# Reading an arginine-rich site: an antibody against a PerC family regulator

One aspartate sits in a crowd of arginines, the only acid on the face of the target that this antibody covers. The target is a PerC family transcriptional regulator from Enterobacteriaceae, or possibly one domain of it. Beside that mostly positive surface runs a greasy strip of leucine, valine and alanine, so a binder here has to answer charge and cover hydrophobic surface at once.

Target sequence: MNDAVSDDRSGKLSDAIAEQLEQKGLWRRAAGRWLVVLDGIADEKLREVVALRRNYCQRMAAGIKPDTRLSGG

The aspartate is D39. Its charged neighbors include R28, R29, R33, R47 and R54, while L35, V36, A61 and A62 supply much of the greasy surface. The binder is an antibody Fv, with its heavy chain marked H: and its light chain L:, each numbered sequentially from its first residue. Both the structures and every effect on binding described here were computed; none was measured at the bench.

Starting design: VH: EVQLVESGGGLVQPGGSLRLSCAASGFTIRKQGMHWVRQAPGKGLEWVAYILAKVGDKYYADSVKGRFTISADTSKNTAYLQMNSLRAEDTAVYYCARSPEYYDENDEDIDGFDYWGQGTLVTVSS VL: DIQMTQSPSSLSASVGDRVTITCRASQSIHDDLAWYQQKPGKAPKLLIYSADNLQSGVPSRFSGSRSGTDFTLTISSLQPEDFATYYCQQDHNYFLTFGQGTKVEIK

Computed backbone of the complex, before any changes:
Amino acid sequence: MNDAVSDDRSGKLSDAIAEQLEQKGLWRRAAGRWLVVLDGIADEKLREVVALRRNYCQRMAAGIKPDTRLSGG
Amino acid sequence: EVQLVESGGGLVQPGGSLRLSCAASGFTIRKQGMHWVRQAPGKGLEWVAYILAKVGDKYYADSVKGRFTISADTSKNTAYLQMNSLRAEDTAVYYCARSPEYYDENDEDIDGFDYWGQGTLVTVSS
Amino acid sequence: DIQMTQSPSSLSASVGDRVTITCRASQSIHDDLAWYQQKPGKAPKLLIYSADNLQSGVPSRFSGSRSGTDFTLTISSLQPEDFATYYCQQDHNYFLTFGQGTKVEIK
């Protein structure tokens, strides 16, 4: 039996509460929830992914439609 | 016990400047939304500005954009409102208020301004 | 720019009356609406958050409801201490707005 040394926390990229808020169009609350998710992540790559998802929620909550410069860097 | 205490209000001439302070106790402002709300004499409430110090987010009402700057000093647990180019219509009682955020394991699902300070009066008069 | 239209601007009622105050949002805001009570010379106090959730320590005679973009604050049996001005406020986006306020006077 192989032993698994590392524990993959990539499931934190999928947060049911934040996604439900996004589906309802509650973008400001979703942005807040993604900050909670971000606080639970140590991996820098995953942190960047969550930060970008929060930034998208913020733009939606501010009434700023995404554009290529803001969403892609 | 959560408390917010505003200070720095006073009488100032048009075109002048004031800096308001909002000292917080009973919680750490870094992870909470901090707001300024004003109320002109005999009038309703008008939202002015917001900061979330943890990430540096700031938003302003159009009526003050370019003239007012919200900031926070997390080491002093204090939010500030720098008001420049003051006008007579800026005359108001200025409140600071807290909006909870969902970013710790004890988050309450509260939306709105759950704590307010007592207010500080700013009078802009020639 | 989300505008909150609050009505009536004032009302008079007797102790024991059922009082209803309404706010209409200029667009859909889901349940992102709070109600505040303000007494003369005091800071506002949160009564209702997320349209219909009663804040801790607020008497159960206060309730909130939503129908589409119409929101209602109800005081089921008005008490003398309920003399105040009431405000709704949306926080659907980062550019928060308040209704104009409703002054409730006790006859």

In the starting model, H:K31 and H:K54 paired with D39, H:D57 with R54, and H:D111 and L:D91 with R28. L:D31 and L:D32 faced R29. H:Y102 covered V36, H:Y103 covered L35, and L:Y94 lay across R28, Q58, A61 and A62. Each step below was compared with the running best at that point.

## 1. Positions H:59 and L:94

Per the run, Y to W at position H:59 together with Y to K at position L:94 appeared to compromise predicted binding severely. Neither swap was kept. H:Y59, in CDR-H2, had only grazed Q58 and A62, whereas L:Y94, in CDR-L3, covered R28, Q58, A61 and A62. The model no longer settled on a trustworthy bound arrangement, so the new contacts can't be read. One likely contributor is the lysine, which brought positive charge toward R28.

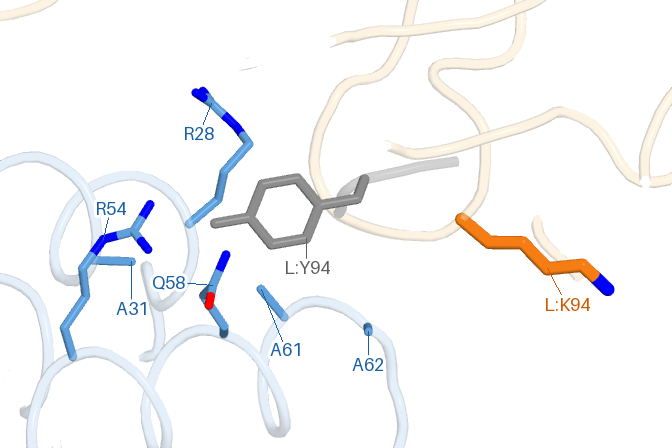
Y to K at position L:94, laid onto the earlier design's pose, with the old side chain in gray, the new one in orange and target residues including R28, Q58, A61 and A62 in blue. In every panel, a dashed line is a polar contact in that particular model; the text counts only contacts that most of the models share.

## 2. Positions H:59 and H:103

Affinity annotation, as predicted (Y to Q at position H:59, Y to G at position H:103): a large decline from the running best. The starting design stood. H:Y103, in CDR-H3, had rested on L35, and H:Y59 had made its slight contact with Q58 and A62. Again no reliable pose emerged. Glycine has no side chain to offer and glutamine no ring, but the contacts lost were too modest to explain so large a drop.

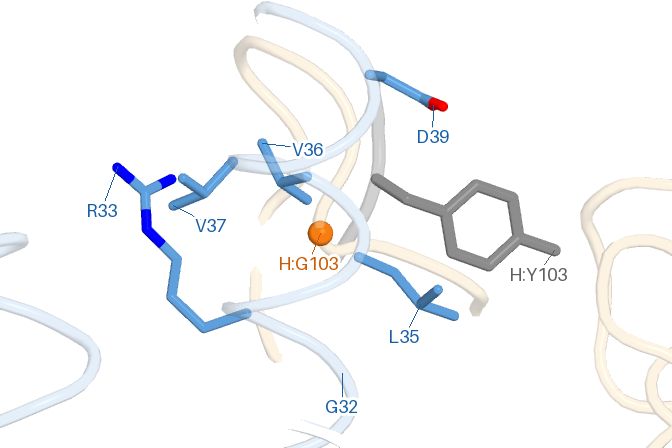
Y to G at position H:103, laid onto the earlier design's pose, with target residues including G32, R33, L35 and V36.

## 3. Positions H:111 and L:91

In simulations of the complex with the target, the variant with D to Y at position H:111 and D to S at position L:91 was predicted to bind far less favorably than the running best, and it was dropped. Both aspartates, one in CDR-H3 and one in CDR-L3, had formed salt bridges with R28, and the backbone of L:D91 also hydrogen-bonded to it. The prediction gave no dependable pose for the pair. Removing both acids at once probably left the charge of R28 poorly answered.

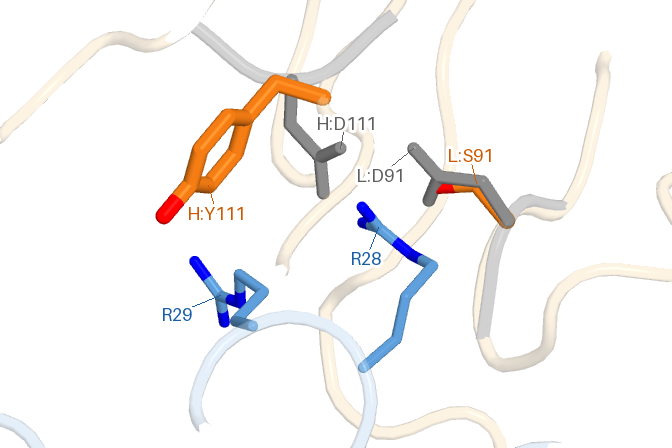
D to Y at position H:111 and D to S at position L:91, laid onto the earlier design's pose, with target residues R28 and R29.

## 4. Position L:92

Per the run, H to M at position L:92 appeared to compromise predicted binding severely. The histidine was retained. It sits in CDR-L3, where it had only brushed against G25, L26 and R28. This swap was made alone, so the predicted loss belongs to it, yet such faint contacts don't explain its size. The bound arrangement was simply no longer predicted with confidence.

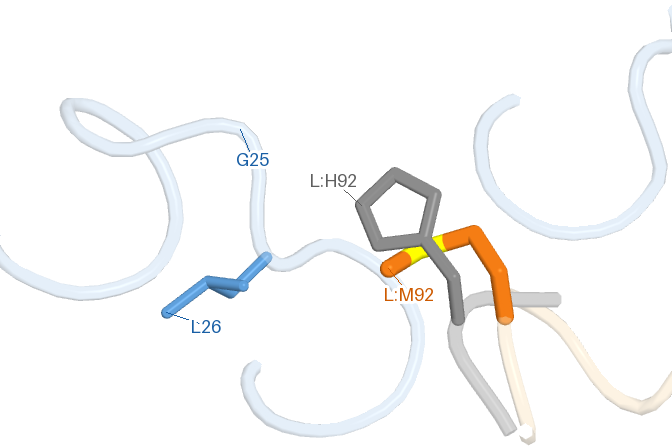
H to M at position L:92, laid onto the earlier design's pose, with target residues G25 and L26.

## 5. Positions L:92 and L:95

Affinity annotation, as predicted (H to N at position L:92, F to I at position L:95): a large decline from the running best. Neither change went forward. Besides the light touch of L:H92, this removed the ring of L:F95, a CDR-L3 residue that had packed against A62. No firm pose was found, and the contacts don't show which swap did the harm.

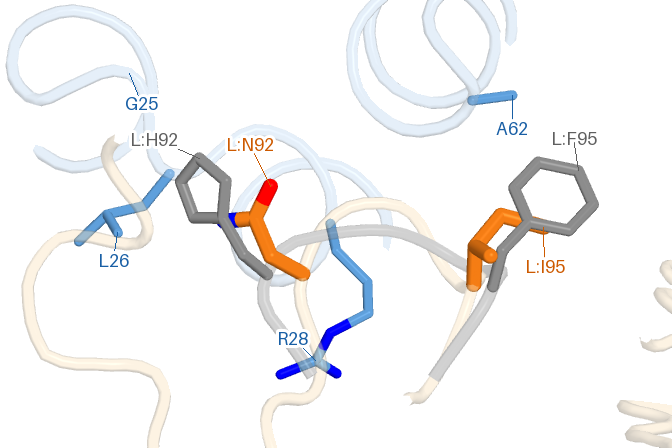
H to N at position L:92 and F to I at position L:95, laid onto the earlier design's pose, with target residues G25, L26, R28 and A62.

## 6. Positions H:103 and L:91

In simulations of the complex with the target, the variant with Y to Q at position H:103 and D to N at position L:91 was predicted to bind more favorably than the running best. Both swaps were carried forward. H:Q103 gave up the tyrosine's packing on L35 and found no steady partner, but neighboring H:Y102 now covered L35. L:N91 lost the salt bridge with R28 while keeping its backbone hydrogen bond and its packing there. The neighbor's shift may have offset what H:103 gave up, though the two swaps can't be separated.

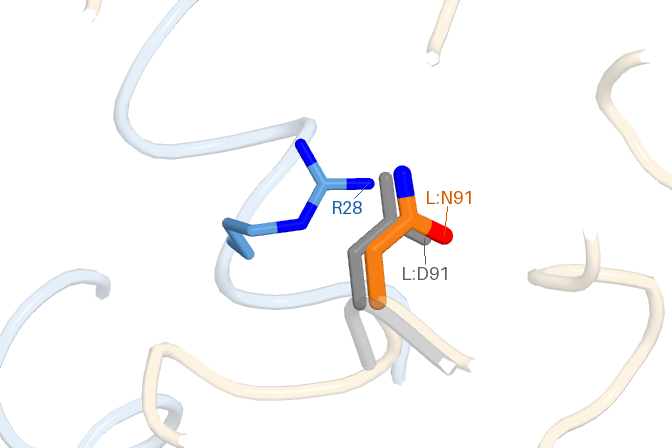
D to N at position L:91, with target residue R28.

## 7. Positions H:102, H:111 and L:94

Per the run, Y to T at position H:102, D to T at position H:111 and Y to Q at position L:94 together appeared to compromise predicted binding severely. All three were discarded. H:Y102 had packed on L35 and V36, H:D111 had bridged to R28 and R29, and L:Y94 had spanned R28, Q58, A61 and A62. No credible pose replaced them. Losing the acid that faced two arginines plausibly contributed, but the blame can't be divided.

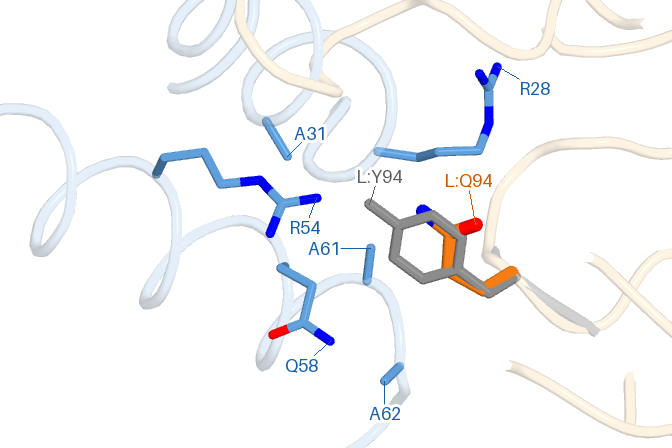
Y to Q at position L:94, laid onto the earlier design's pose, with target residues including R28, Q58, A61 and A62.

## 8. Position H:101

Affinity annotation, as predicted (E to D at position H:101): a large decline from the running best. The glutamate stayed. It lies in CDR-H3 and had made only slight contact with G32. Aspartate keeps the charge on a shorter side chain, so length may matter here, but the contacts don't account for the loss of a confident pose.

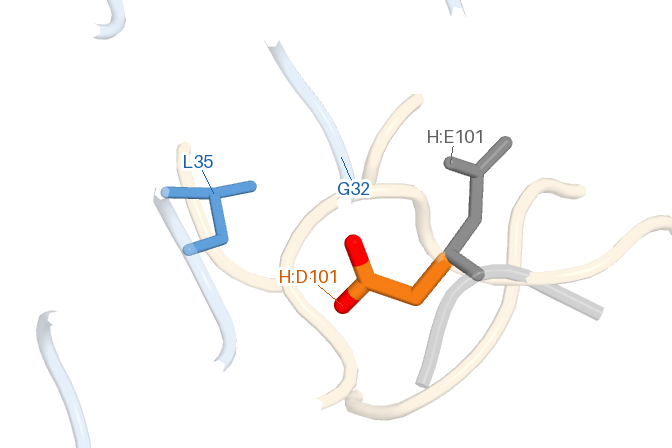
E to D at position H:101, laid onto the earlier design's pose, with target residues G32 and L35.

## 9. Positions H:57 and L:32

In simulations of the complex with the target, the variant with D to N at position H:57 and D to E at position L:32 was predicted to bind about as favorably as the running best, which was left unchanged. In CDR-H2, H:N57 exchanged a salt bridge with R54 for hydrogen bonds to R54 and Q58. In CDR-L1, L:E32 kept its salt bridges with R28 and R29 and added packing on L26 and R29. H:Y102 moved from L35 to R33. Both replacements stayed polar, which probably helped them hold their arginine partners.

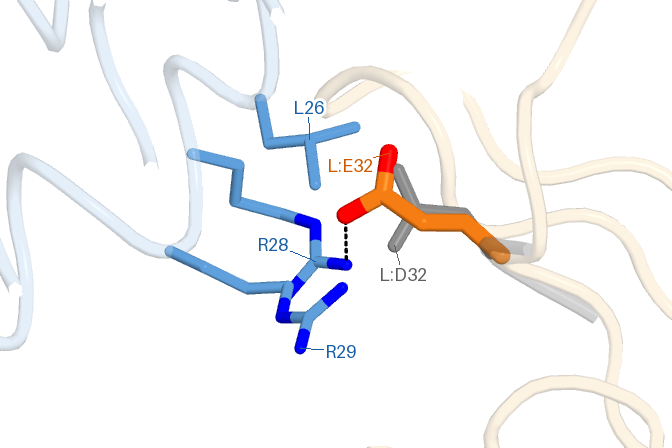
D to E at position L:32, with target residues L26, R28 and R29.

## 10. Position H:59

Per the run, Y to H at position H:59 appeared to compromise predicted binding, and the tyrosine remained. In the running best, H:Y59 hydrogen-bonded to Q58 and packed on A62; the histidine made no steady contact. H:Y102 also left L35 for R33, and L:N91 stopped packing on R28. Histidine's smaller ring, without the hydroxyl, was probably a poorer match for this mixed polar and greasy spot.

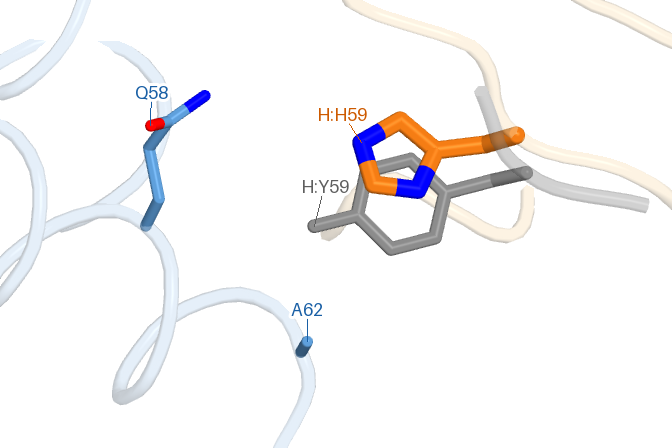
Y to H at position H:59, with target residues Q58 and A62.

## 11. Positions L:93 and L:94

Affinity annotation, as predicted (N to Q at position L:93, Y to S at position L:94): a decline from the running best. Neither was adopted. L:Q93 touched R28 and A61 as lightly as the asparagine had. L:S94 kept the backbone-to-backbone hydrogen bond with A61 but lost the tyrosine's broad packing, most likely because serine is so small. A new hydrogen bond from L:H30 to the backbone of K24 didn't make up the difference.

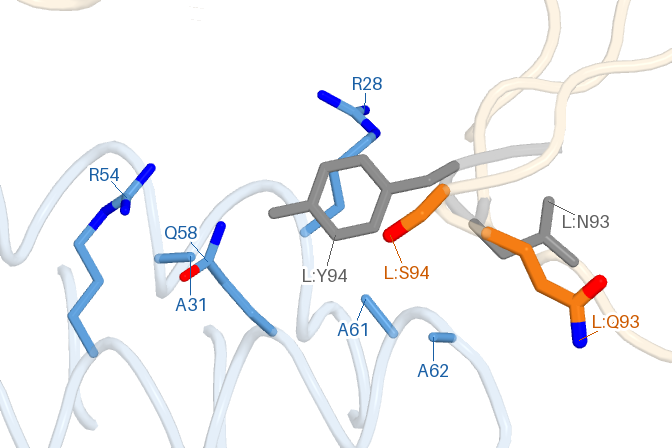
N to Q at position L:93 and Y to S at position L:94, with target residues including R28, Q58, A61 and A62.

## 12. Positions H:59, H:102 and L:31

In simulations of the complex with the target, the variant with Y to D at position H:59, Y to P at position H:102 and D to L at position L:31 was predicted to bind far less favorably than the running best. None was retained. The swaps removed the H:Y59 contacts with Q58 and A62, the H:Y102 packing on L35 and V36, and the salt bridge from L:D31 to R29. With no confident pose and three changes at once, the cause stays open, though losing an acid opposite R29 may have contributed.

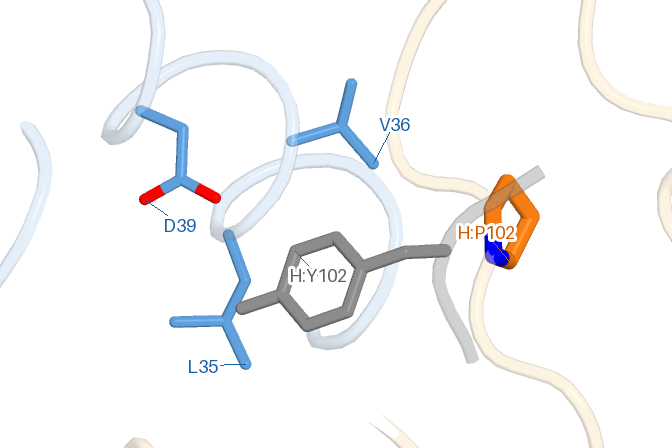
Y to P at position H:102, laid onto the earlier design's pose, with target residues L35, V36 and D39.

## 13. Position H:104

Per the run, D to Y at position H:104 appeared to boost predicted binding, and the swap was carried forward. The aspartate, in CDR-H3, had no steady contact with the target. H:Y104 packed on V36, and its backbone hydrogen-bonded to R33. Nearby, H:Y102 gained packing on D39 and the backbone of H:Q103 bonded to that of G32, while H:K54 now sat close to the like-charged R47. The predicted gain probably reflects an aromatic side chain covering greasy surface that the acid had left alone.

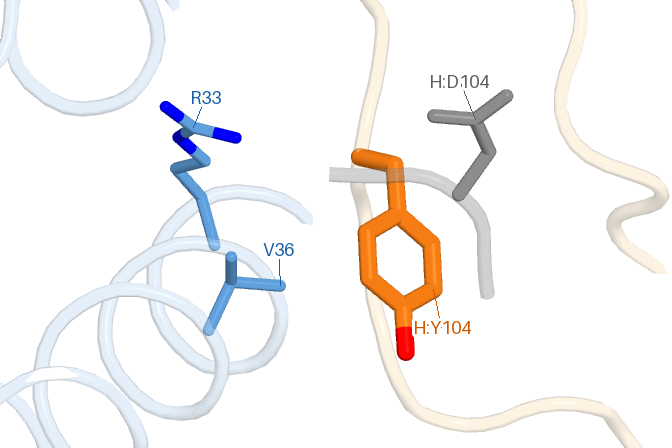
D to Y at position H:104, with the old binder laid onto the new pose and target residues R33 and V36.

## 14. Positions H:54, L:91 and L:95

Affinity annotation, as predicted (K to Y at position H:54, N to L at position L:91, F to P at position L:95): an improvement over the running best. All three were carried forward. In CDR-H2, H:Y54 replaced the lysine's salt bridge to D39 with hydrogen bonds to D39 and R47 and packing on L35, L38 and D39. L:L91 kept only the backbone hydrogen bond to R28, and L:P95 had no steady contact. A neutral tyrosine plausibly suits a spot between an acid and an arginine, but this step doesn't isolate it.

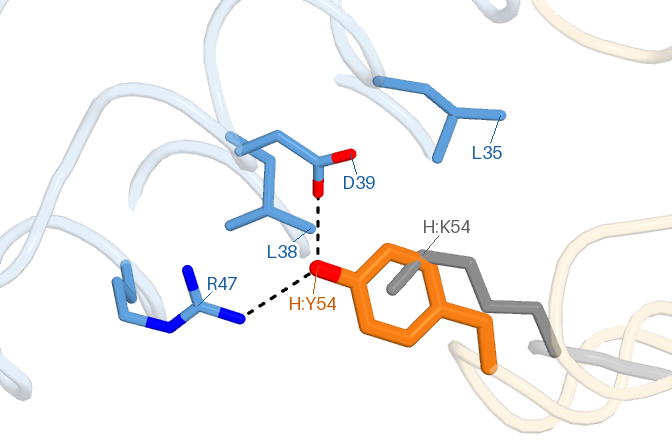
K to Y at position H:54, with target residues L35, L38, D39 and R47.

## 15. Positions H:54, H:57 and H:102

In simulations of the complex with the target, the variant with Y to D at position H:54, D to S at position H:57 and Y to L at position H:102 was predicted to bind far less favorably than the running best, so it was rejected. H:Y54 had engaged L35, L38, D39 and R47; H:D57 had held R54 and Q58; H:Y102 had packed on L35, V36 and D39 and hydrogen-bonded to D39. No sound pose remained. An aspartate at H:54 would probably be repelled by D39, but the swaps' shares can't be told apart.

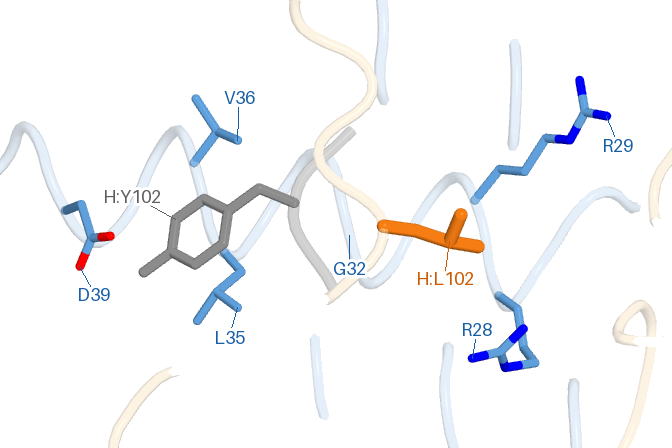
Y to L at position H:102, with target residues including L35, V36 and D39.

## 16. Position H:54

Per the run, Y to L at position H:54 appeared to compromise predicted binding, and the tyrosine was kept. H:L54 made only slight contact with L35 and lost the hydrogen bonds to D39 and R47. Packing of H:V55 on R54 and of H:D57 on Q58 also disappeared, as did the hydrogen bond from H:Y59 to the backbone of R59. Leucine is greasy but can't hydrogen-bond through its side chain, which likely matters beside two charged residues.

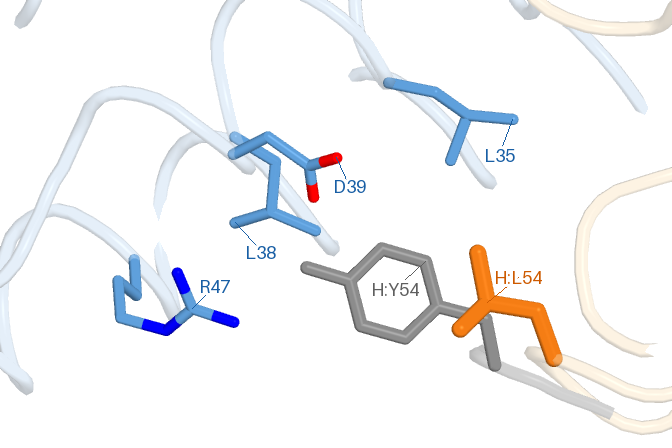
Y to L at position H:54, with target residues L35, L38, D39 and R47.

## The final design

The overall best was the design from step 14, with Y at H:54, Q at H:103, Y at H:104, L at L:91 and P at L:95. It was predicted to bind far better than the start, through a confidently modelled interface.

Final sequence: VH: EVQLVESGGGLVQPGGSLRLSCAASGFTIRKQGMHWVRQAPGKGLEWVAYILAYVGDKYYADSVKGRFTISADTSKNTAYLQMNSLRAEDTAVYYCARSPEYQYENDEDIDGFDYWGQGTLVTVSS VL: DIQMTQSPSSLSASVGDRVTITCRASQSIHDDLAWYQQKPGKAPKLLIYSADNLQSGVPSRFSGSRSGTDFTLTISSLQPEDFATYYCQQLHNYPLTFGQGTKVEIK

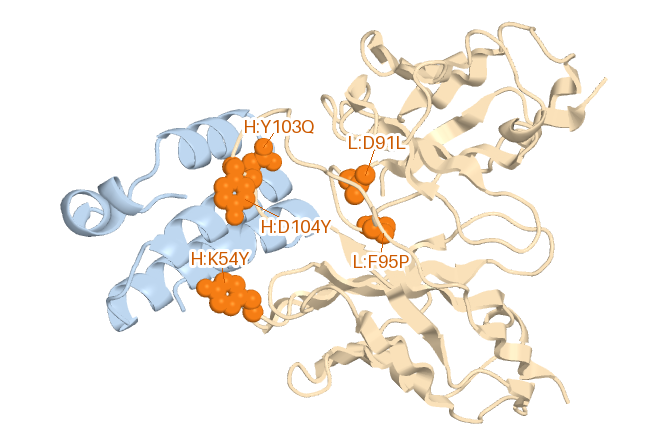
The whole final complex, with the target in pale blue, the binder in pale orange and the side chains that differ from the start as orange spheres.

## What this target wants from a binder

The predictions favor tyrosines that combine packing with hydrogen bonding along the heavy chain. At H:54, tyrosine served L35, L38, D39 and R47 together, and leucine alone was predicted to be worse. At H:59, histidine alone was predicted to be worse than tyrosine, and W, Q and D appeared only in failed combinations. At H:104, tyrosine over V36 was a predicted gain on its own. H:Y102, which covers L35 and V36 and reaches D39, is worth keeping, though its replacements were never tested singly.

Acids should face the arginines. H:D111 opposite R28 and R29 is the best supported, with the caveat that both its replacements came in combinations. H:57 needs a polar partner for R54 and Q58, and asparagine seemed tolerable there. L:32 accepted glutamate in that same neutral pair. Charge at L:91 looks dispensable while H:D111 remains, since N and L both appeared in designs with improved predictions that kept the backbone bond to R28.

On the light chain, L:94 favors a broad tyrosine over R28, Q58, A61 and A62; K, Q and S all came in losing combinations. L:H92 and H:E101 are best left alone, because M and D respectively were predicted to be strongly unfavorable as single swaps, for reasons the contacts don't reveal. The predictions also favor avoiding three things, each seen only in combinations: added positive charge near R28, an acid set against D39, and a small side chain in place of the large aromatic at L:94.